# Fitting a nanobody to a helix and a strand

How does one protein grip a helix and the neighbouring strand of another? A helix keeps most of its backbone hydrogen bonds to itself and presents side chains, while an exposed strand can offer the backbone too. Our site has both, and it belongs to a bacterial polymerase nucleotidyl transferase domain-containing protein. Every structure and binding effect here is computed, and none is measured.

Here is the target: MNGDTKTRAVIKKLVQRLVAGYAPEKIILFGSYAYGRPDADSDIDLLIIKATRERFFDRLDTVRRVTTGTHPHIPFEPIVLTPKEVERRVKAGDQFLSEILQKGEVLYAA

And here is the starting nanobody: QVQLVESGGGSVQPGESLRLSCQASGRISDLFIVAWYRQAPGKQRELVARILEEGTTEYGDSAWGRFTISRDNTRNTVYLQMTSLNVEDTAVYYCNGIEFSPDSEYKADNYWGRGTQVTVSS

Co-folded model of the target and the binder:
Amino acid sequence: MNGDTKTRAVIKKLVQRLVAGYAPEKIILFGSYAYGRPDADSDIDLLIIKATRERFFDRLDTVRRVTTGTHPHIPFEPIVLTPKEVERRVKAGDQFLSEILQKGEVLYAA
Amino acid sequence: QVQLVESGGGSVQPGESLRLSCQASGRISDLFIVAWYRQAPGKQRELVARILEEGTTEYGDSAWGRFTISRDNTRNTVYLQMTSLNVEDTAVYYCNGIEFSPDSEYKADNYWGRGTQVTVSS
């Protein structure tokens, strides 16, 4: 992970809250903190893979509620997809998602 | 690397109770979460109960009101007390542990035991 000690502590807290409060199947760090050069304006980008019947925007609401207060000065940009949605997009040639799966740093897998 | 070993499974009649135990090769108190899952033949593995390092507990729908998870750090053991068992509770029960890696500190490792069989039948 390409970040300082403060950022590492924030990511740990995010993983703790997500594992405890949302129980996803997998959490993957992507973007500049995983394989780029982060700066002061960089987002913490997480792909959260969760088997759920929640609608897309309800998933984001749940994640933001569960992670409230963990990242006061660092932008947090979650993407929440089900395992079936991930499989479907990869088979359809989604290059953005395929890069995350190939280059991303797995932070948690159930 | 943490090894988890379940015990206490067996055959019981409907309405009876059973207590499962999970022991860890390292300190159980170092695990961020310890959980019990179960898997019946032909079904997906499902959460039964879990306990966080600070003691918060959470239960799956099938276990709510009948099962209790607890942790005894002195005995290095997490228990699942099961009461009012019925035939739908027949499954292999797995202990699961989650630990934050000592090296990375922000990554979590997931450990599974080999399981213990619980059979409920007349």

We number each chain sequentially, without an antibody scheme. The binder's CDR1 and CDR2 loops gather around target Val19 and Ala20 on the helix, while CDR3 reaches across both the helix and the strand at target Glu105 to Ala109. Each round makes one or more swaps in the best design so far, which we call the template.

## CDR3 along the target strand

We begin by swapping binder tyrosine 106 to leucine and asparagine 110 to proline. Together they are predicted to boost binding, and both enter the template.

Tyr106 hydrogen-bonds to target Glu105 and the backbone of Met1. Leucine gives up those bonds but still lies against target Met1, Arg8, Ile11 and Lys12. Proline trades a hydrogen bond to the target's Ala109 backbone for contact with Tyr108. Binder Lys107 also loses its salt bridge to target Glu105. Nonpolar packing or a stiffer loop may outweigh these polar losses, though neither swap can be credited alone.

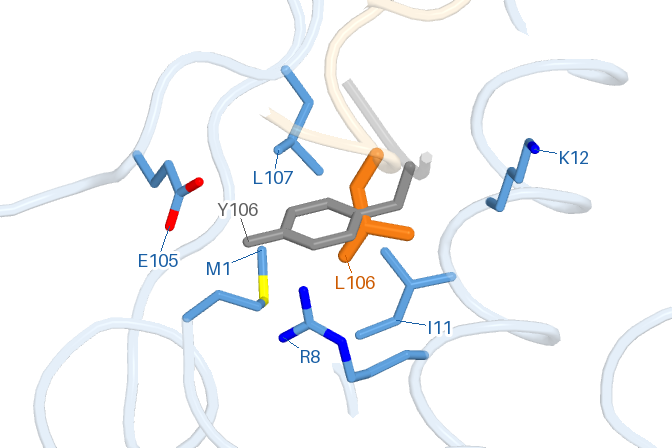
Tyrosine 106 to leucine, with the old side chain in gray, the new in orange, and target residues including Met1, Arg8 and Glu105 in blue. Each close-up shows one of several predicted models, with close polar atoms joined by dashes; the description keeps to bonds found in a majority of the models.

Next, binder glutamate 105 goes to proline and lysine 107 to leucine. The pair is predicted to diminish binding sharply, so the template stands. There, binder Glu105 forms a salt bridge with target Arg8, and Lys107 rests on target Leu107. The variant cannot be placed reliably on the target. Proline removes a charge and restricts the backbone, either of which might contribute.

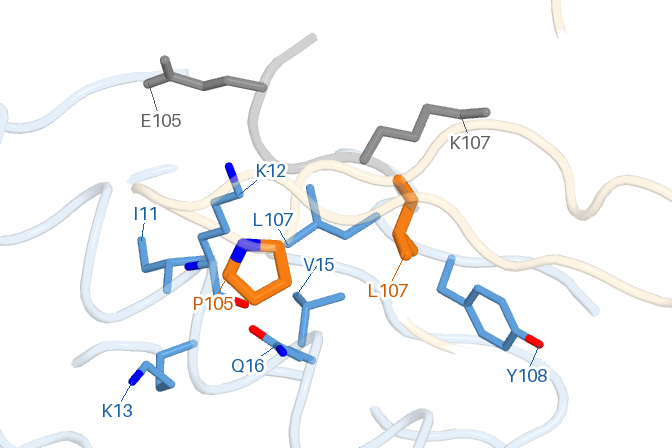
Glutamate 105 to proline and lysine 107 to leucine, overlaid on the template's pose near target Lys12, Val15 and Leu107.

## The helix face and the adjoining strand

Now we swap isoleucine 33 to valine in CDR1 and phenylalanine 100 to serine in CDR3, which is predicted to diminish binding greatly. In the template, Ile33 covers target Val19 and Ala20, and Phe100 lies across Lys12, Val15 and Gln16. No dependable pose emerges for the variant. Both replacements are smaller, so they plausibly leave the helix less covered.

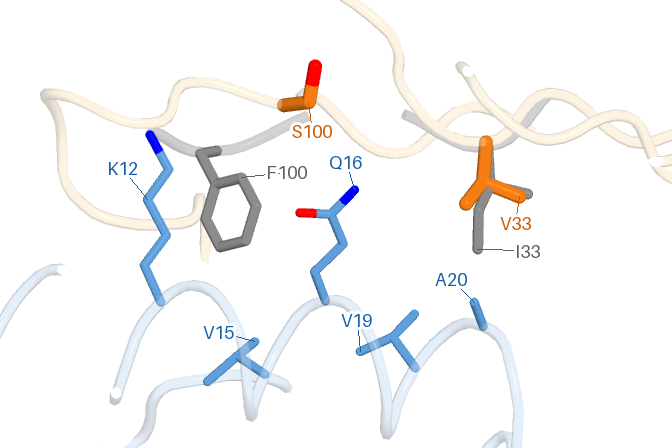
Isoleucine 33 to valine and phenylalanine 100 to serine, laid onto the template's pose beside target Val15, Gln16 and Val19.

Leucine 52 to isoleucine in CDR2, with alanine 108 to tyrosine in CDR3, is predicted to diminish binding severely. Leu52 touches target Ala20, while Ala108 sits against target Tyr108 and bonds backbone to backbone with target Leu107. The new arrangement is uncertain. A bulky ring might obstruct that close approach of backbones, but the altered branching at 52 could matter too.

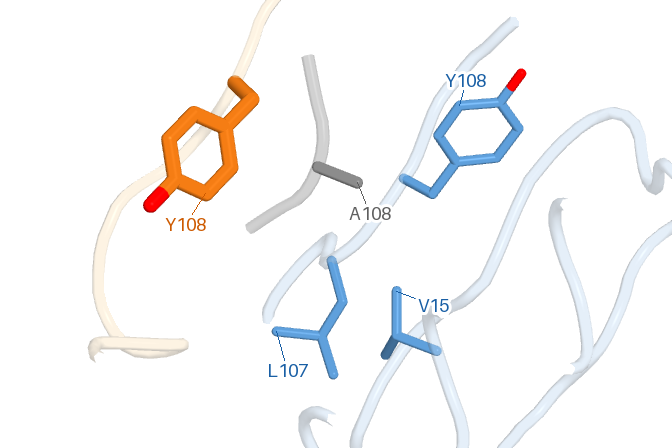
Alanine 108 to tyrosine, superimposed on the template's pose with target Val15, Leu107 and Tyr108.

When binder isoleucine 33 goes to leucine and leucine 106 to glutamine, binding is predicted to diminish steeply. We get no trustworthy structure to inspect. One swap reshapes the contact with target Val19 and Ala20, and the other puts a polar amide where leucine meets target Met1 and Ile11. Either could spoil a nonpolar fit.

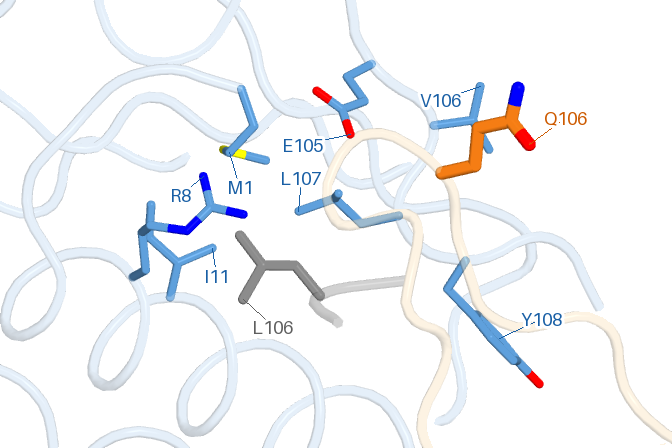
Leucine 106 to glutamine, placed in the template's pose near target Met1, Arg8 and Ile11.

The next round swaps only binder phenylalanine 100 to leucine, and it is predicted to diminish binding greatly. Leucine is still hydrophobic, yet the variant finds no convincing position. This suggests that the surface formed by target Lys12, Val15 and Gln16 needs the reach or flat face of the ring. Notice that even lysine and glutamine have carbon stretches on which a ring can rest.

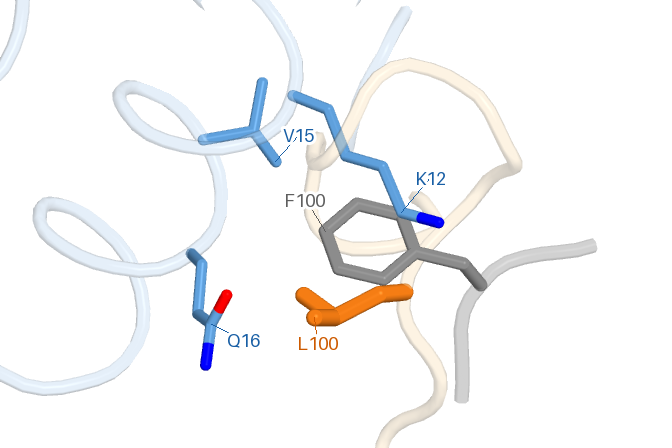
Phenylalanine 100 to leucine, overlaid on the template's pose against target Lys12, Val15 and Gln16.

Binder lysine 107 to leucine, now by itself, is predicted to diminish binding sharply. Lysine leans on target Leu107, so a second leucine looks like a natural partner, but the complex is left poorly defined. The known contact does not explain this.

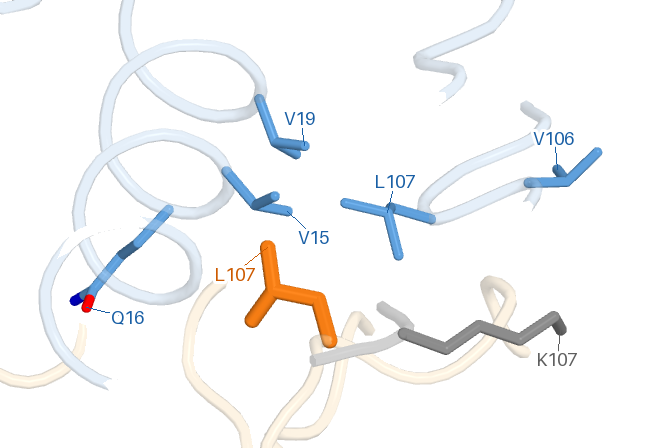
Lysine 107 to leucine, set in the template's pose near target Val15, Val106 and Leu107.

## The CDR3 loop and the flanks of the site

Swapping serine 101 to aspartate in CDR3 is predicted to diminish binding by a wide margin. Neither residue keeps a lasting contact with the target, although binder Phe32 loses its hold on target Val19. The added negative charge may act indirectly, by changing the shape of an already acidic loop.

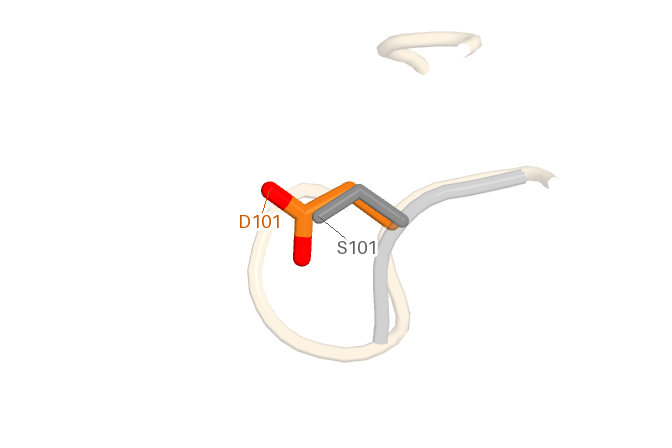
Serine 101 to aspartate, with no target residue near enough to draw.

Then come arginine 50 to leucine in CDR2 and proline 110 back to asparagine in CDR3, a combination predicted to diminish binding heavily. Arg50 hydrogen-bonds to the backbone of target Ala20, which a leucine side chain cannot do. Pro110 rests on target Tyr108 and Ala110. The variant has no reliable placement, and both the lost bond and the lost proline are candidate causes.

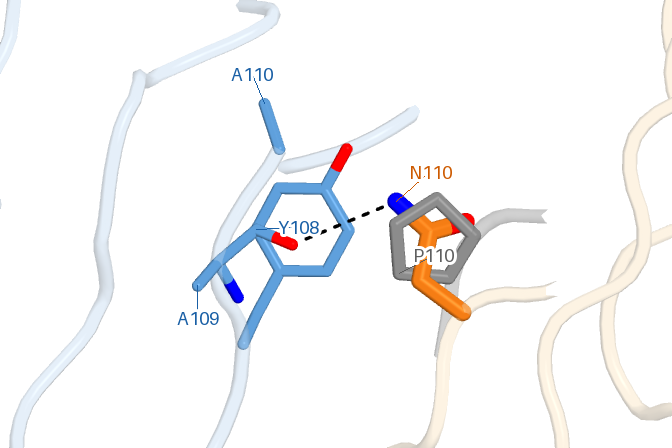
Proline 110 to asparagine, beside target Tyr108, Ala109 and Ala110.

With binder leucine 106 swapped to tryptophan and proline 110 to isoleucine, binding is predicted to diminish drastically. The new contacts cannot be read with confidence. Tryptophan may fit awkwardly beside target Met1 and Ile11, although the starting design accommodates tyrosine there. Isoleucine, meanwhile, removes proline's backbone constraint near the target's C-terminus.

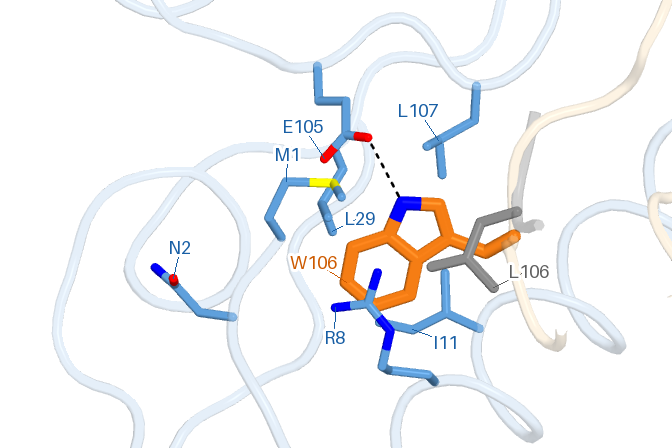
Leucine 106 to tryptophan, among target residues including Met1, Arg8 and Ile11.

Now we swap glutamate 99 to glycine in CDR3. This is predicted to boost binding greatly, and Gly99 joins the template. Neither residue touches the target consistently, and binder Ala108 even loses its packing against target Tyr108, so contacts do not explain the gain. Perhaps glycine lets the backbone settle beside binder Phe100, or perhaps the loop benefits from shedding a negative charge.

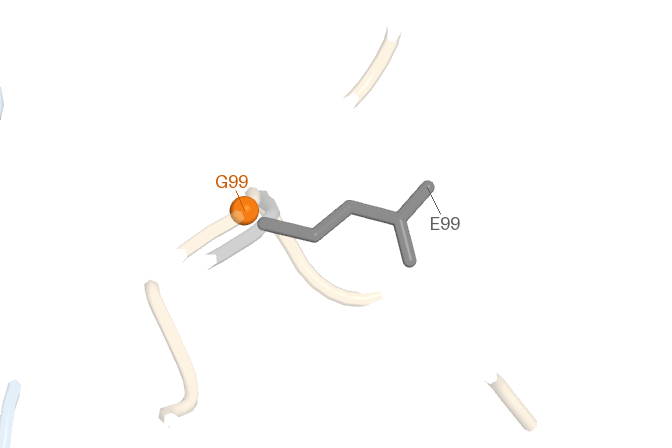
Glutamate 99 to glycine, with no target residue close enough to appear.

## Where CDR1 and CDR3 meet the target

In the binder, phenylalanine 32 to tyrosine, phenylalanine 100 to leucine and alanine 108 to arginine are together predicted to diminish binding severely. Phe32 lies on target Gln16 and Val19, Phe100 covers the adjacent helix surface, and Ala108 holds the strand through its backbone. No credible pose remains. Leu100 is harmful alone in the earlier template and may be enough here, so we learn little about the other swaps.

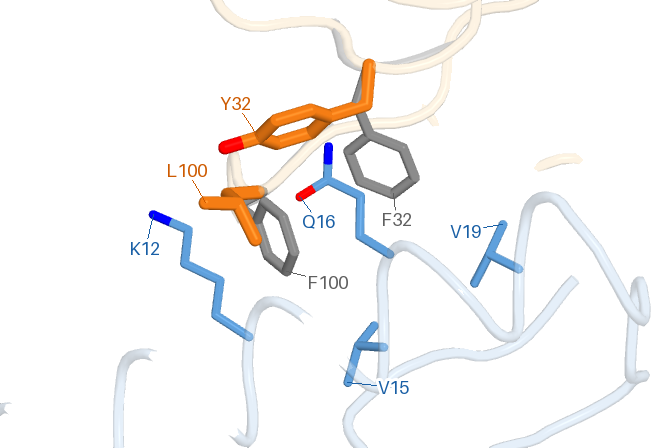
Phenylalanine 32 to tyrosine and phenylalanine 100 to leucine, laid onto the template's pose with target Lys12, Val15, Gln16 and Val19.

Binder lysine 107 to leucine returns, this time in the Gly99 template, and is predicted to diminish binding sharply. Lysine still rests on target Leu107, and its replacement leaves the pose unresolved. Glycine at 99 evidently does not make this swap tolerable.

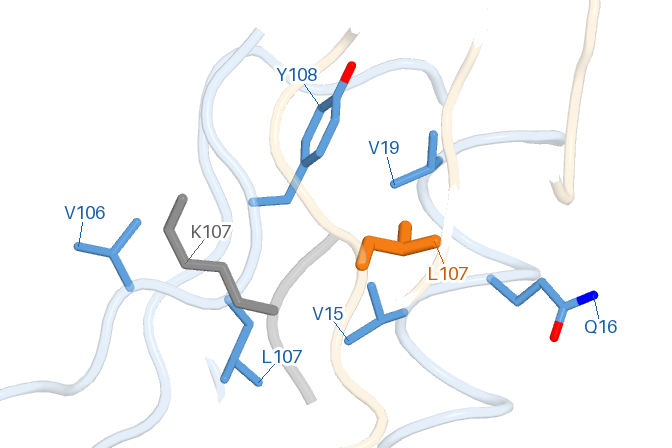
Lysine 107 to leucine, overlaid on the template's pose near target Val106, Leu107 and Tyr108.

The next round combines binder leucine 31 to phenylalanine, lysine 107 to leucine and aspartate 109 to leucine. It is predicted to boost binding, and all three pass into the template.

Binder Leu107 now touches target Val106 as well as target Leu107. Leu109 grazes target Ala109, where aspartate has no stable contact, and position 31 in CDR1 has none before or after. Target Tyr108 regains binder Ala108 but loses Ile98. Binder Leu106 leaves target Arg8, and binder Glu53 drops a hydrogen bond to target Gln16.

Why is leucine acceptable at 107 now? Removing Lys107 and Asp109 together preserves net charge, whereas removing lysine alone makes CDR3 more negative. That reading also fits the swaps at 99 and 101, but it remains an inference, and Phe31 may contribute.

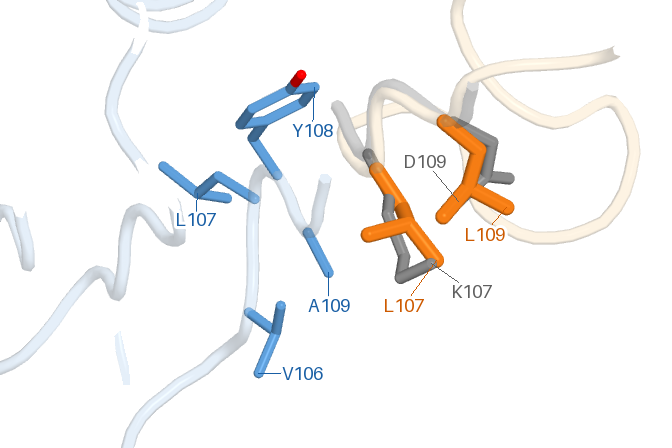
Lysine 107 to leucine and aspartate 109 to leucine, along target Val106, Leu107, Tyr108 and Ala109.

## The strand and the target's chain ends

Swapping binder leucine 106 to isoleucine is predicted to diminish binding, so leucine stays. Leucine contacts target Met1 and Lys12, whereas isoleucine sits against target Val106 and Tyr108, and binder Leu107 loses its contact with target Val106. The side chains are isomers, which suggests that branching closer to the backbone shifts how the loop sits.

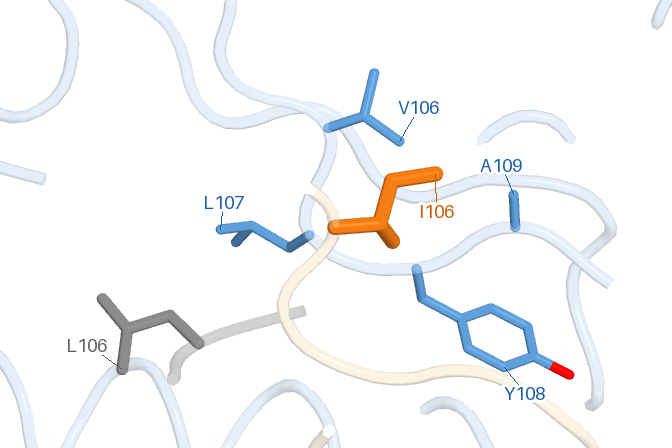
Leucine 106 to isoleucine, with the old binder laid onto the new pose beside target Val106, Leu107, Tyr108 and Ala109.

Binder phenylalanine 32 to asparagine, isoleucine 98 to methionine and proline 110 to lysine are jointly predicted to diminish binding greatly. In the template, Phe32 and Ile98 both press on target Val19, and Pro110 meets target Ala110. The variant's position is too uncertain to interpret. Disturbed packing around Val19 and a looser loop are both possible explanations.

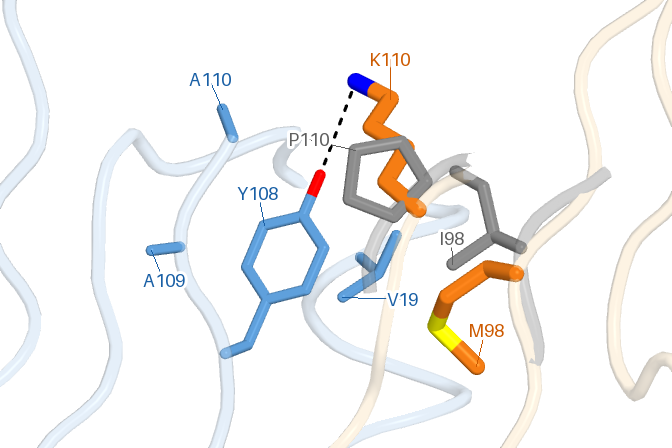
Proline 110 to lysine and isoleucine 98 to methionine, near target Val19, Tyr108 and Ala110.

## What this surface asks of a binder

The best design carries Phe31, Gly99, Leu106, Leu107, Leu109 and Pro110. Together these swaps are predicted to boost binding greatly over the start, with a confidently modelled interface.

Its sequence is: QVQLVESGGGSVQPGESLRLSCQASGRISDFFIVAWYRQAPGKQRELVARILEEGTTEYGDSAWGRFTISRDNTRNTVYLQMTSLNVEDTAVYYCNGIGFSPDSELLALPYWGRGTQVTVSS

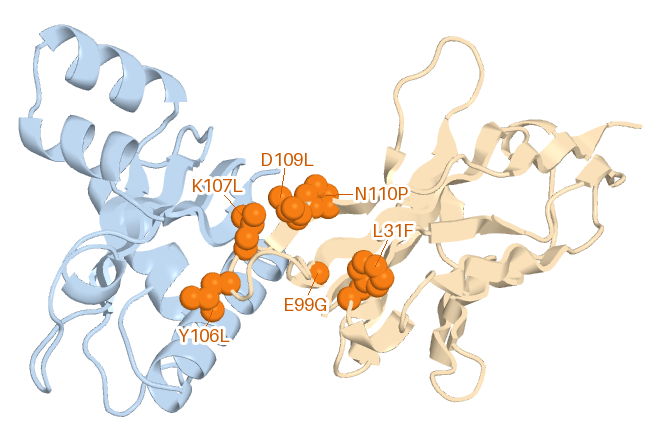
The whole final complex, with the target in pale blue, the binder in pale orange, and side chains that differ from the start as orange spheres.

On the helix, the predictions favor hydrophobic cover: binder Phe100 across target Lys12, Val15 and Gln16, and binder Phe32, Ile33, Leu52 and Ile98 around target Val19 and Ala20. Toward the strand and chain ends, they favor leucine at binder 106, a small alanine at 108 and proline at 110.

They also retain polar anchors: binder Arg50 to the backbone of target Ala20, binder Glu105 to target Arg8, and the backbone bond from binder Ala108 to target Leu107. Among all these contacts, the evidence is clearest for Phe100 and Leu106, since the others change only in combination.

Within CDR3, the predictions favor glycine at 99, and leucine at 107 only alongside the swaps at 31 and 109. They argue against making this loop more negative, shrinking the ring at 100, or assuming that one hydrophobic shape can stand in for another.